Nanobody variants against adenosylcobinamide kinase

The target is adenosylcobinamide kinase from Thermoanaerobacteraceae.

Target sequence: MVSGYRRELHPLGHKEDSLFPRVKAGLNHFILVTGGARSGKSRFAESLLREEPEVLYLATAVITDAEMEERIKAHRSRRPRHWRTLEEPEELLRVLEQVPSDRALLLDCLGIWVSNLLVAGREAKEIEEQARELVAALRQREGRTVVVTSEVGMGLVPTSASGRVYRDLLGSINQMLAQAADMAYLVVCGLPVQIKP

Starting nanobody sequence: QLQLVESGGGLVQPGGSLRLSCEASGFIISEYETYWYRQAPGKQRELVAFISTRGRTKYADSVKGRFTISRDNAKNTVYLQMNSLRPEDTAIYYCVTRNIEGPDPPIYWGKGTPVTVSS

Backbone model:
């Protein structure tokens, strides 16, 4: 007799392997991409959205005219598409309220976002609370959502107090993001390594 | 020691002008993004002006056309030229720098310089 269905062959309740499908979440809709400086993480994150007809590129760095031109070049592809670029250094939740829940989103990057809030004089505890709200809002989106962050914990310990606060705070926020994401990647030397699932 | 020192604030009548200076000691200011923030009594700090390491600038809508940020690398100083001042520009103005290169960007704050626009 051919065992035509695999359910008995993988009796399932006992395995530490993840045999259960991801319940209530669309696979691959919330994707975290992290990496060091110059790792290629942004280019990889953009590639995850190459099949989307419309993408909101949400930038947290202040964008000058010259930087905008460079980003337009980086979004060029064989497939004609309009990526809309918005700059929002601080108020990400407000922007998410204005964007259709089913619009594809590239958020680049939360490392700069955390730094922006520190520059604005926000306390670390307040920033963590805003990050928790942001993660919840990102998780509720229906469209493919790619979030870029920075890995800053594998380098030298900063010599300044503000650098140490930033390193610790971003590390905590990155754990929060990774726990909420459906998938997570570490980009090293231009190569993505899947670290979740 | 690494520090930023703001100067140039004061009392001015509406329609007047002031030039704020932000001088860096112990680091090269052109390697940093520089921000001017202001905080009015009872309000949160708000971004006023920005200059990138490459010299590109951005302004808050409330100050466009009236304020100009610039950098003099030889003097290691960033300026905020404030023209056509209004009472709502009254605030403490802070210079803030951030080096976005590297994995752990240090942030330096000045102590602030008060600006009062009053008839």
């Amino acid at each position: 007799m051919v065992s035509g269905y695999r359910r008995e062959l993988h009796p399932l309740g006992h395995k530490e392997d993840s045999l259960f499908p991801r319940v209530k979440a669309g696979l691959n809709h919330f994707i975290l991409v992290t990496g060091g400086a110059r790792s290629g993480k942004s280019r990889f994150a953009e590639s995850l959205l190459r099949e989307e007809p419309e993408v909101l590129y949400l930038a947290t760095a202040v964008i000058t005219d010259a930087e905008m031109e460079e980003r337009i070049k980086a979004h060029r592809s064989r497939r004609p598409r309009h990526w809309r670029t918005l700059e929002e250094p601080e108020e990400l939740l407000r922007v998410l309220e204005q964007v259709p829940s089913d619009r594809a989103l590239l958020l680049d990057c939360l490392g700069i976002w955390v730094s922006n809030l520190l520059v604005a004089g926000r306390e670390a505890k307040e920033i963590e609370e805003q990050a928790r709200e942001l993660v919840a809002a990102l998780r509720q989106r229906e469209g493919r959502t790619v979030v870029v962050t920075s890995e800053v914990g594998m380098g030298l310990v900063p010599t300044s107090a503000s650098g140490r606060v930033y390193r610790d705070l971003l590390g905590s926020i990155n754990q929060m993001l990774a726990q909420a994401a459906d998938m997570a990647y570490l980009v090293v030397c231009g190569l993505p390594v899947q670290i979740k699932p | 020691q690494l520090q930023l020192v703001e100067s140039g604030g004061g009392l001015v009548q509406p329609g007047g002008s002031l030039r704020l200076s932000c001088e860096a000691s112990g680091f090269i200011i052109s390697e940093y993004e520089t921000y001017w923030y202001r905080q009015a009594p009872g309000k949160q700090r708000e971004l006023v002006a920005f200059i990138s390491t490459r010299g590109r600038t951005k302004y808050a809508d409330s100050v466009k056309g009236r304020f100009t940020i610039s950098r003099d690398n030889a003097k290691n100083t960033v300026y905020l030229q404030m023209n056509s001042l209004r009472p709502e520009d009254t605030a403490i103005y802070y210079c803030v720098t951030r080096n976005i290169e590297g994995p752990d960007p240090p942030i330096y704050w000045g102590k602030g310089t008060p600006v009062t626009v009053s008839s």

All structures and binding effects here are computed, not measured.

Step 1 evaluates I107K in CDR3. This binder is predicted to bind far more weakly than the starting design, which serves as the template until a variant betters it. Binder Ile107 rests against target Leu118 and Val119, and its backbone hydrogen-bonds to target Ser162. The lysine variant cannot be placed reliably, but a charge against this hydrophobic patch is a likely cause of the loss.

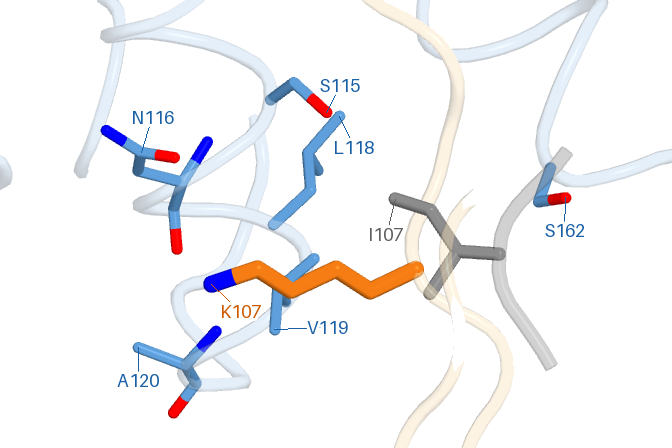
I107K laid onto the template's pose, with the old side chain in gray, the new one in orange and target residues, including Leu118, Val119 and Ser162, in blue. Throughout, dashed lines are the polar contacts of just the one model drawn; only those that persist from model to model count as bonds in the text.

Step 2. Relative to the template, K58A in CDR2 makes the nanobody a poorer predicted binder. Binder Lys58 forms a salt bridge with target Glu87 and a hydrogen bond to the backbone of target Ile63. An alanine side chain can supply neither, which may be why the variant has no well-defined binding mode. Lysine stays.

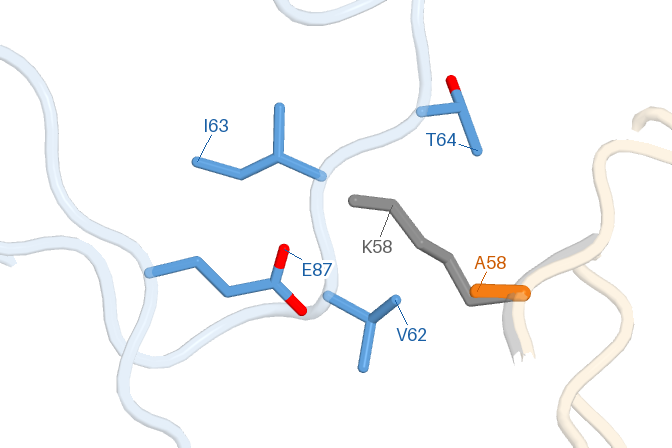
K58A laid onto the template's pose, near target Ile63 and Glu87.

Step 3. The model suggests that R98S in CDR3 leaves affinity lower than before. Binder Arg98 lies against target Ser115 and hydrogen-bonds to both it and Asn116 on a target helix. Serine is probably too short to reach these partners, though the variant's placement is uncertain. The mutation is dropped.

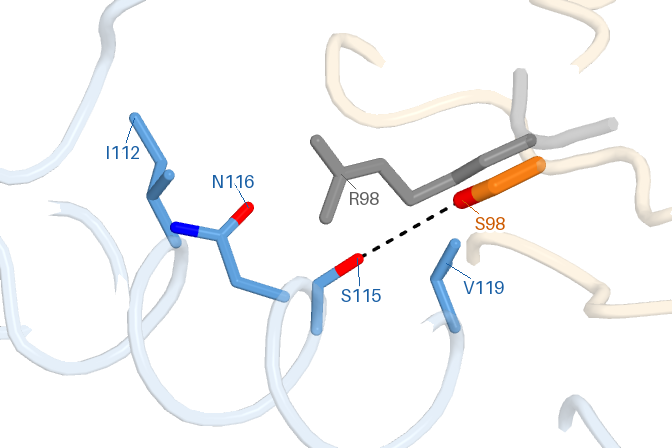
R98S with target Ile112, Ser115, Asn116 and Val119.

Step 4. Predicted affinity after V96L in CDR3 stands below that of the template. Binder Val96 touches target Val119, as do binder Tyr35, Tyr37, Ile107 and Trp109. The variant gives no dependable structure, but leucine may be too large for so crowded a spot. Valine is retained.

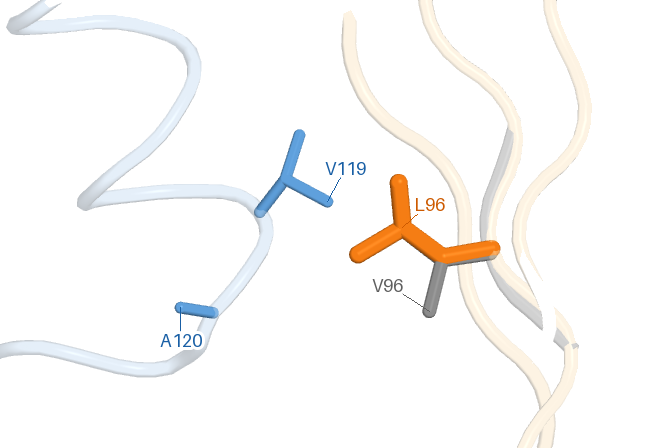
V96L laid onto the template's pose, beside target Val119 and Ala120.

Step 5. In the computation, R98N appears to compromise binding severely, and no clear pose emerges. Asparagine can form hydrogen bonds, yet it presumably falls short of target Ser115 and Asn116, which the arginine reaches. Polarity alone seems insufficient, and the template is unchanged.

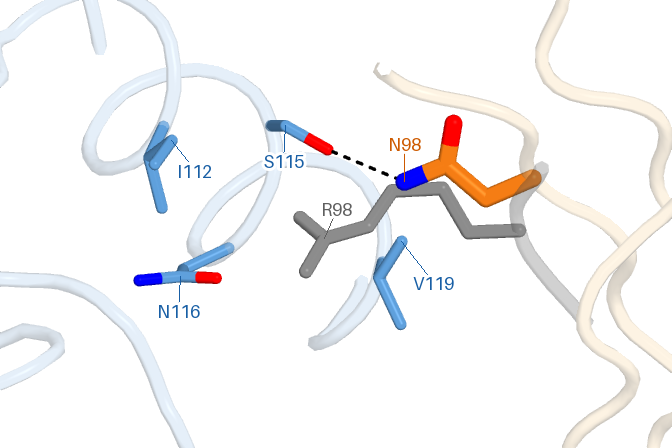
R98N with target Ser115, Asn116 and their neighbors.

Step 6 evaluates R98I. This binder is expected to bind much more weakly than the template and is set aside. Its position on the target is unresolved. Isoleucine has no side-chain donor to replace the hydrogen bonds to target Ser115 and Asn116, and its branched shape may also fit poorly.

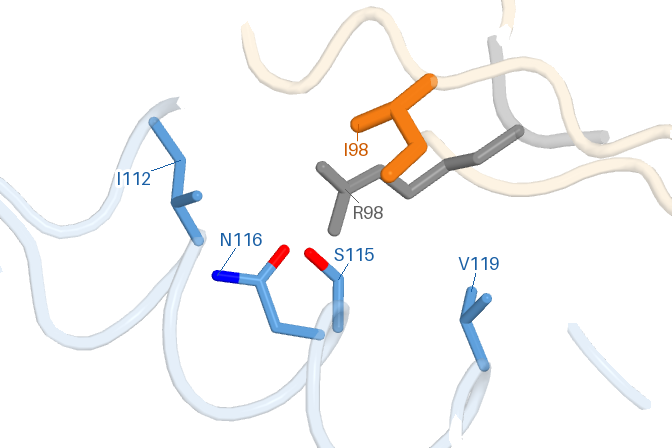
R98I beside target Ile112, Ser115, Asn116 and Val119.

Step 7. Compared with the template, K58S gives a poorer binder in the model, with no trustworthy pose. Serine offers a hydroxyl but lacks the charge to pair with target Glu87 and probably the length to reach the target Ile63 backbone. Together with the alanine result, this argues for the lysine, which stays.

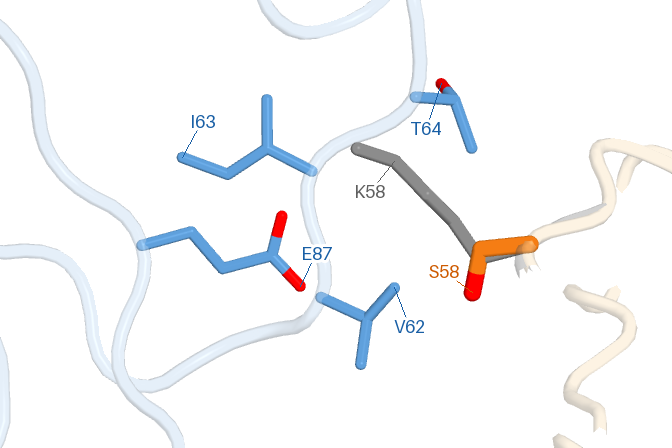
K58S laid onto the template's pose, with target Val62, Ile63, Thr64 and Glu87.

Step 8. The model suggests that I107R leaves affinity far lower than before. The new contacts cannot be read with confidence. Like lysine, arginine puts a long, charged side chain where isoleucine meets target Leu118 and Val119, so the patch seems to need a nonpolar partner. Isoleucine is kept.

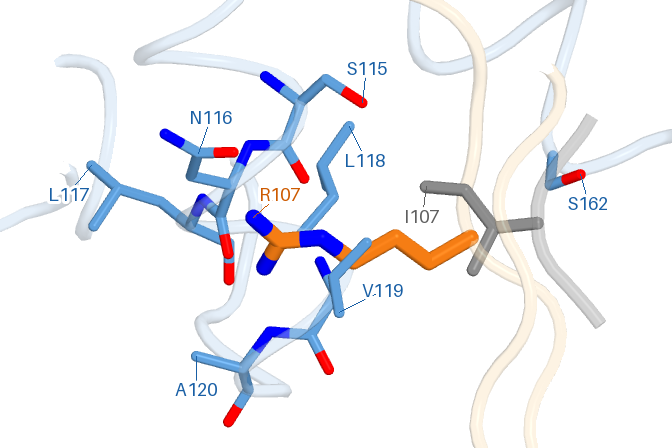
I107R laid onto the template's pose, near target Leu118, Val119 and Ser162.

Step 9. Computed affinity after D104F in CDR3 stands above that of the template. Binder Asp104 touches only target Pro158, whereas Phe104 keeps that contact and adds target Val152 and Arg167. The ring plausibly covers the nonpolar valine and proline better than a carboxylate does, and aromatic rings can also lie flat against arginine. D104F joins the template.

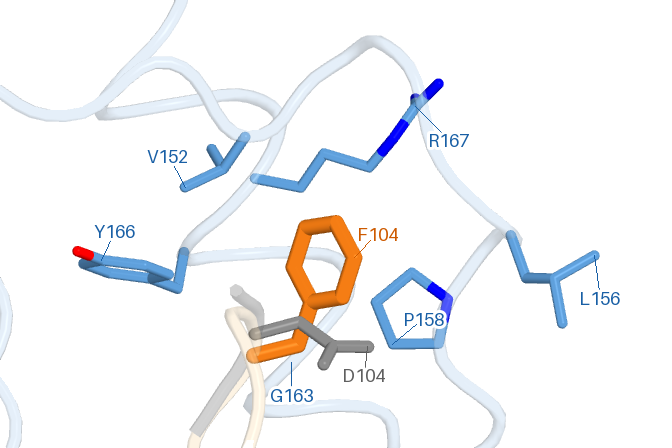
D104F among target Val152, Pro158, Tyr166 and Arg167.

Step 10. According to the prediction, R98Y sharply compromises binding. In the updated template, binder Arg98 still hydrogen-bonds to target Ser115 and Asn116 and now also leans on target Val119. The tyrosine variant finds no convincing pose, perhaps because a rigid ring cannot follow the path of the flexible arginine. It is not carried forward.

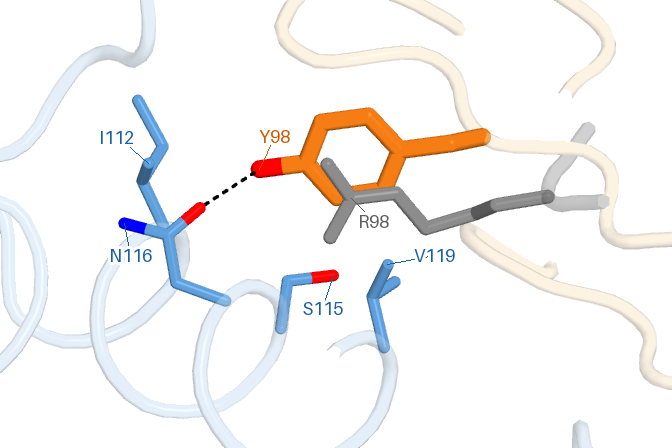
R98Y with target Ile112, Ser115, Asn116 and Val119.

Step 11 evaluates R98M. This binder is modelled as binding far more weakly than the template, and its geometry is uncertain. Methionine is long and flexible but cannot donate hydrogen bonds to target Ser115 or Asn116. Length without a polar, charged tip therefore seems inadequate too, and arginine remains.

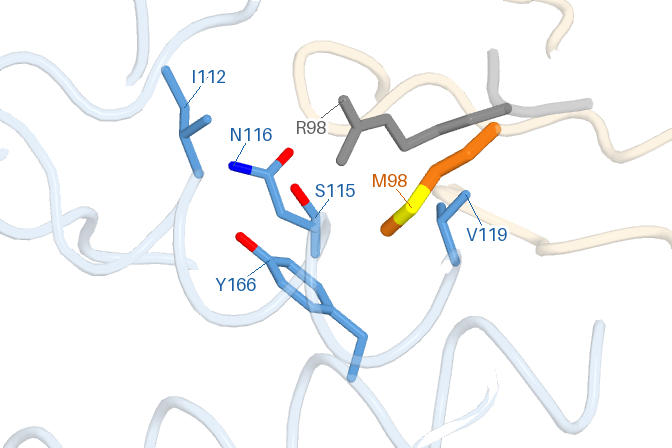
R98M with target Ser115, Asn116, Val119 and Tyr166.

Step 12. Relative to the template, R56W in CDR2 yields a roughly equivalent predicted binder. Binder Arg56 contacts target Thr64, while Trp56 spreads over target Thr64, Ala66, Glu67 and Glu70. The wider contact brings no clear benefit, possibly because this largely polar, acidic surface offers little to an aromatic ring. The template keeps arginine.

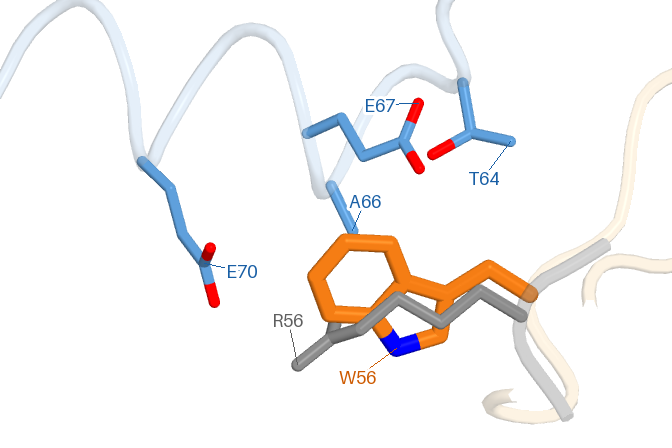
R56W beside target Thr64, Ala66, Glu67 and Glu70.

Step 13. The model suggests that I100W in CDR3 leaves affinity higher than before. Binder Ile100 has no consistent contact with the target, but Trp100 reaches target Ile112 and Ser115. The larger side chain probably fills a gap over the helix and shields the hydrophobic isoleucine there. I100W is carried forward with D104F.

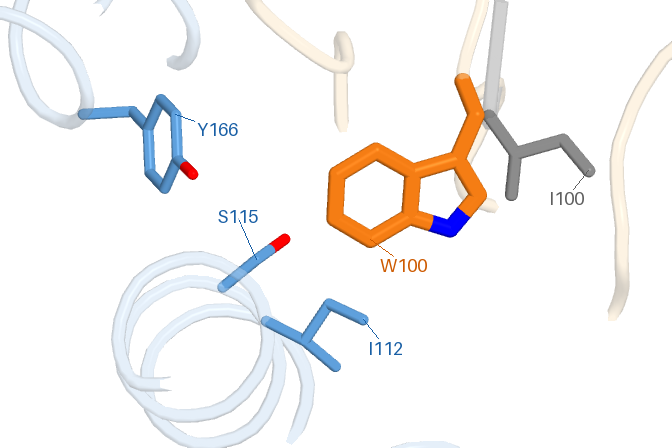
I100W with target Ile112, Ser115 and Tyr166.

Step 14. Expected affinity after V96I stands far below that of the template. Isoleucine adds just one carbon to the valine that meets target Val119, yet the variant cannot be positioned with any certainty. Since leucine also loses ground, a tight size limit is the simplest reading. Valine stays.

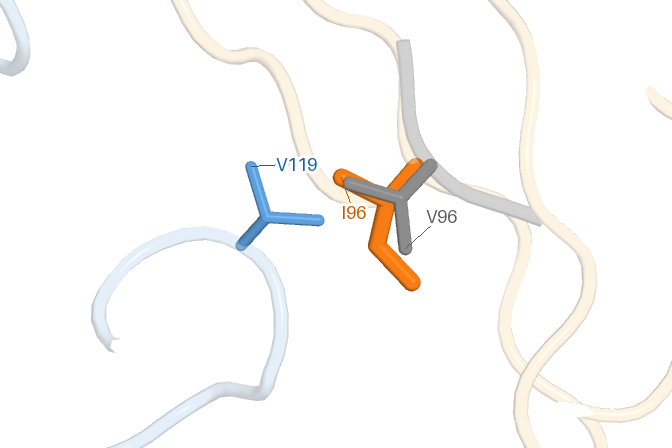
V96I next to target Val119.

Step 15. In the computation, P106V in CDR3 appears to boost binding greatly. Binder Pro106 only grazes target Ser160 and Ser162, whereas Val106 settles against Ser160. Elsewhere, binder Glu101 gains contact with target Pro158 and hydrogen bonds to the backbone and side chain of target Thr159, while binder Arg98 loses its packing against target Ser115.

The local change is small for so large an effect. Proline restricts the backbone, so replacing it may let the loop shift and bring binder Glu101 onto the target. P106V enters the template alongside I100W/D104F.

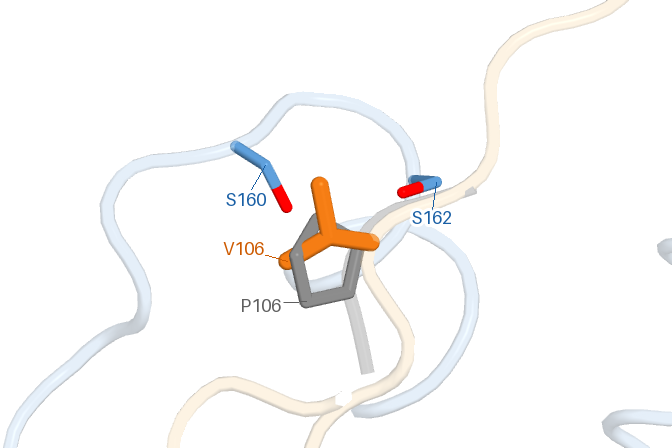
P106V with target Ser160 and Ser162.

Step 16 evaluates R98K. This binder is predicted to bind about as strongly as the template. Binder Lys98 preserves the hydrogen bond to target Ser115 and the contact with target Val119 but loses the bond to target Asn116. Binder Arg56 also gains a salt bridge to target Glu70, which may offset that loss. Unlike the earlier replacements, lysine shares both arginine's reach and its positive, hydrogen-donating tip, which likely explains why it is tolerated. With no gain, the template keeps arginine.

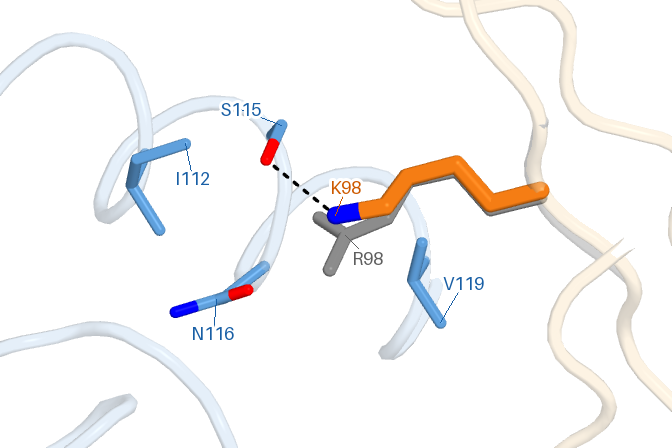
R98K near target Ile112, Ser115, Asn116 and Val119.

Step 17. Against the template, R54K in CDR2 makes an essentially equivalent binder in the model. Neither side chain holds a lasting contact with the target, and the charge is conserved, so a neutral result is unsurprising. The mutation is not adopted.

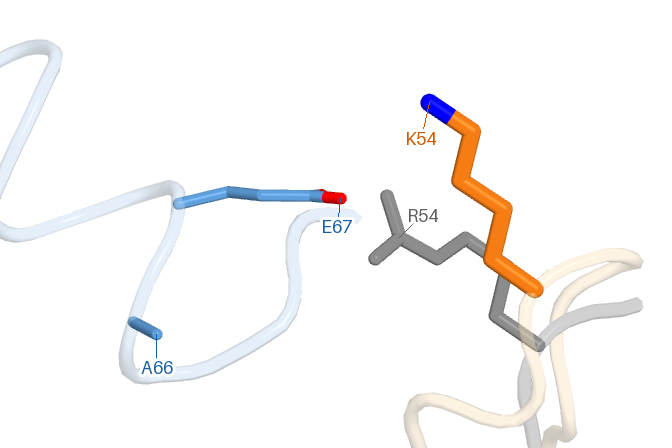
R54K with target Ala66 and Glu67.

Step 18. The model suggests that R56Y leaves affinity about where it was. Binder Tyr56 trades the arginine's contact with target Thr64 for target Ile63 and Asp65. Binder Arg54 gains a salt bridge to target Glu67, while binder Phe50 comes away from target Val62. These changes may cancel out, and the template stands.

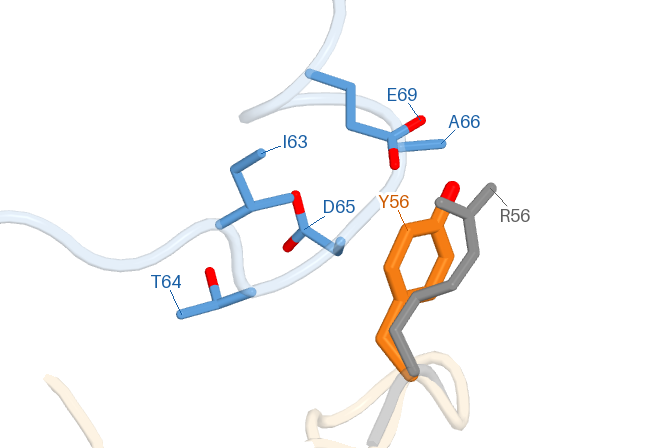
R56Y beside target Ile63, Thr64 and Asp65.

The best design of the series is I100W/D104F/P106V. It is predicted to bind far better than the starting nanobody, and its interface is modelled with confidence.

Final sequence: QLQLVESGGGLVQPGGSLRLSCEASGFIISEYETYWYRQAPGKQRELVAFISTRGRTKYADSVKGRFTISRDNAKNTVYLQMNSLRPEDTAIYYCVTRNWEGPFPVIYWGKGTPVTVSS

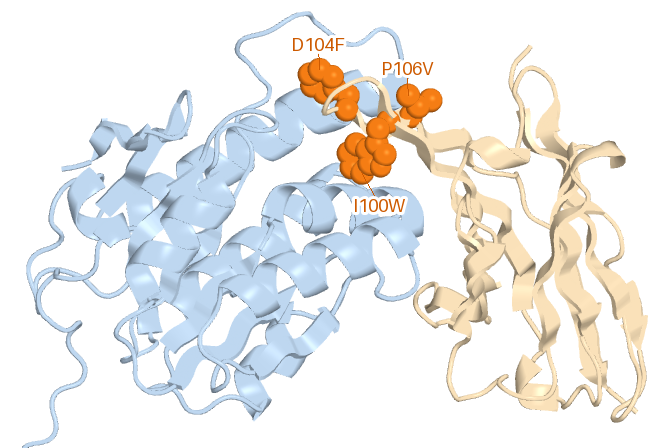
The whole final complex, with the target in pale blue, the binder in pale orange and the I100W/D104F/P106V side chains as orange spheres.

The predictions favor a binder that surrounds target Leu118, Val119 and Ala120 with closely fitted hydrophobic and aromatic side chains, here binder Tyr35, Tyr37, Val96, Ile107 and Trp109. Valine is preferred to leucine or isoleucine at binder position 96, and a positive charge is to be avoided at 107. Next to this patch, target Ser115 and Asn116 call for a long, positive hydrogen-bond donor at binder position 98. Arginine or lysine serves, while the shorter polar, nonpolar and aromatic replacements tried all lower predicted affinity.

Elsewhere in CDR3, the predictions favor aromatic rings where they can reach nonpolar surface: binder Trp100 on target Ile112, and binder Phe104 on target Val152 and Pro158. Valine is strongly preferred to proline at binder position 106, possibly because it lets binder Glu101 hydrogen-bond to target Thr159.

In CDR2, lysine at position 58 is favored over alanine or serine in the starting design, although it is not among the final modelled contacts. Positions 54 and 56 tolerate the changes tried, and aromatic bulk at 56, facing an acidic stretch of the target, brings no predicted gain.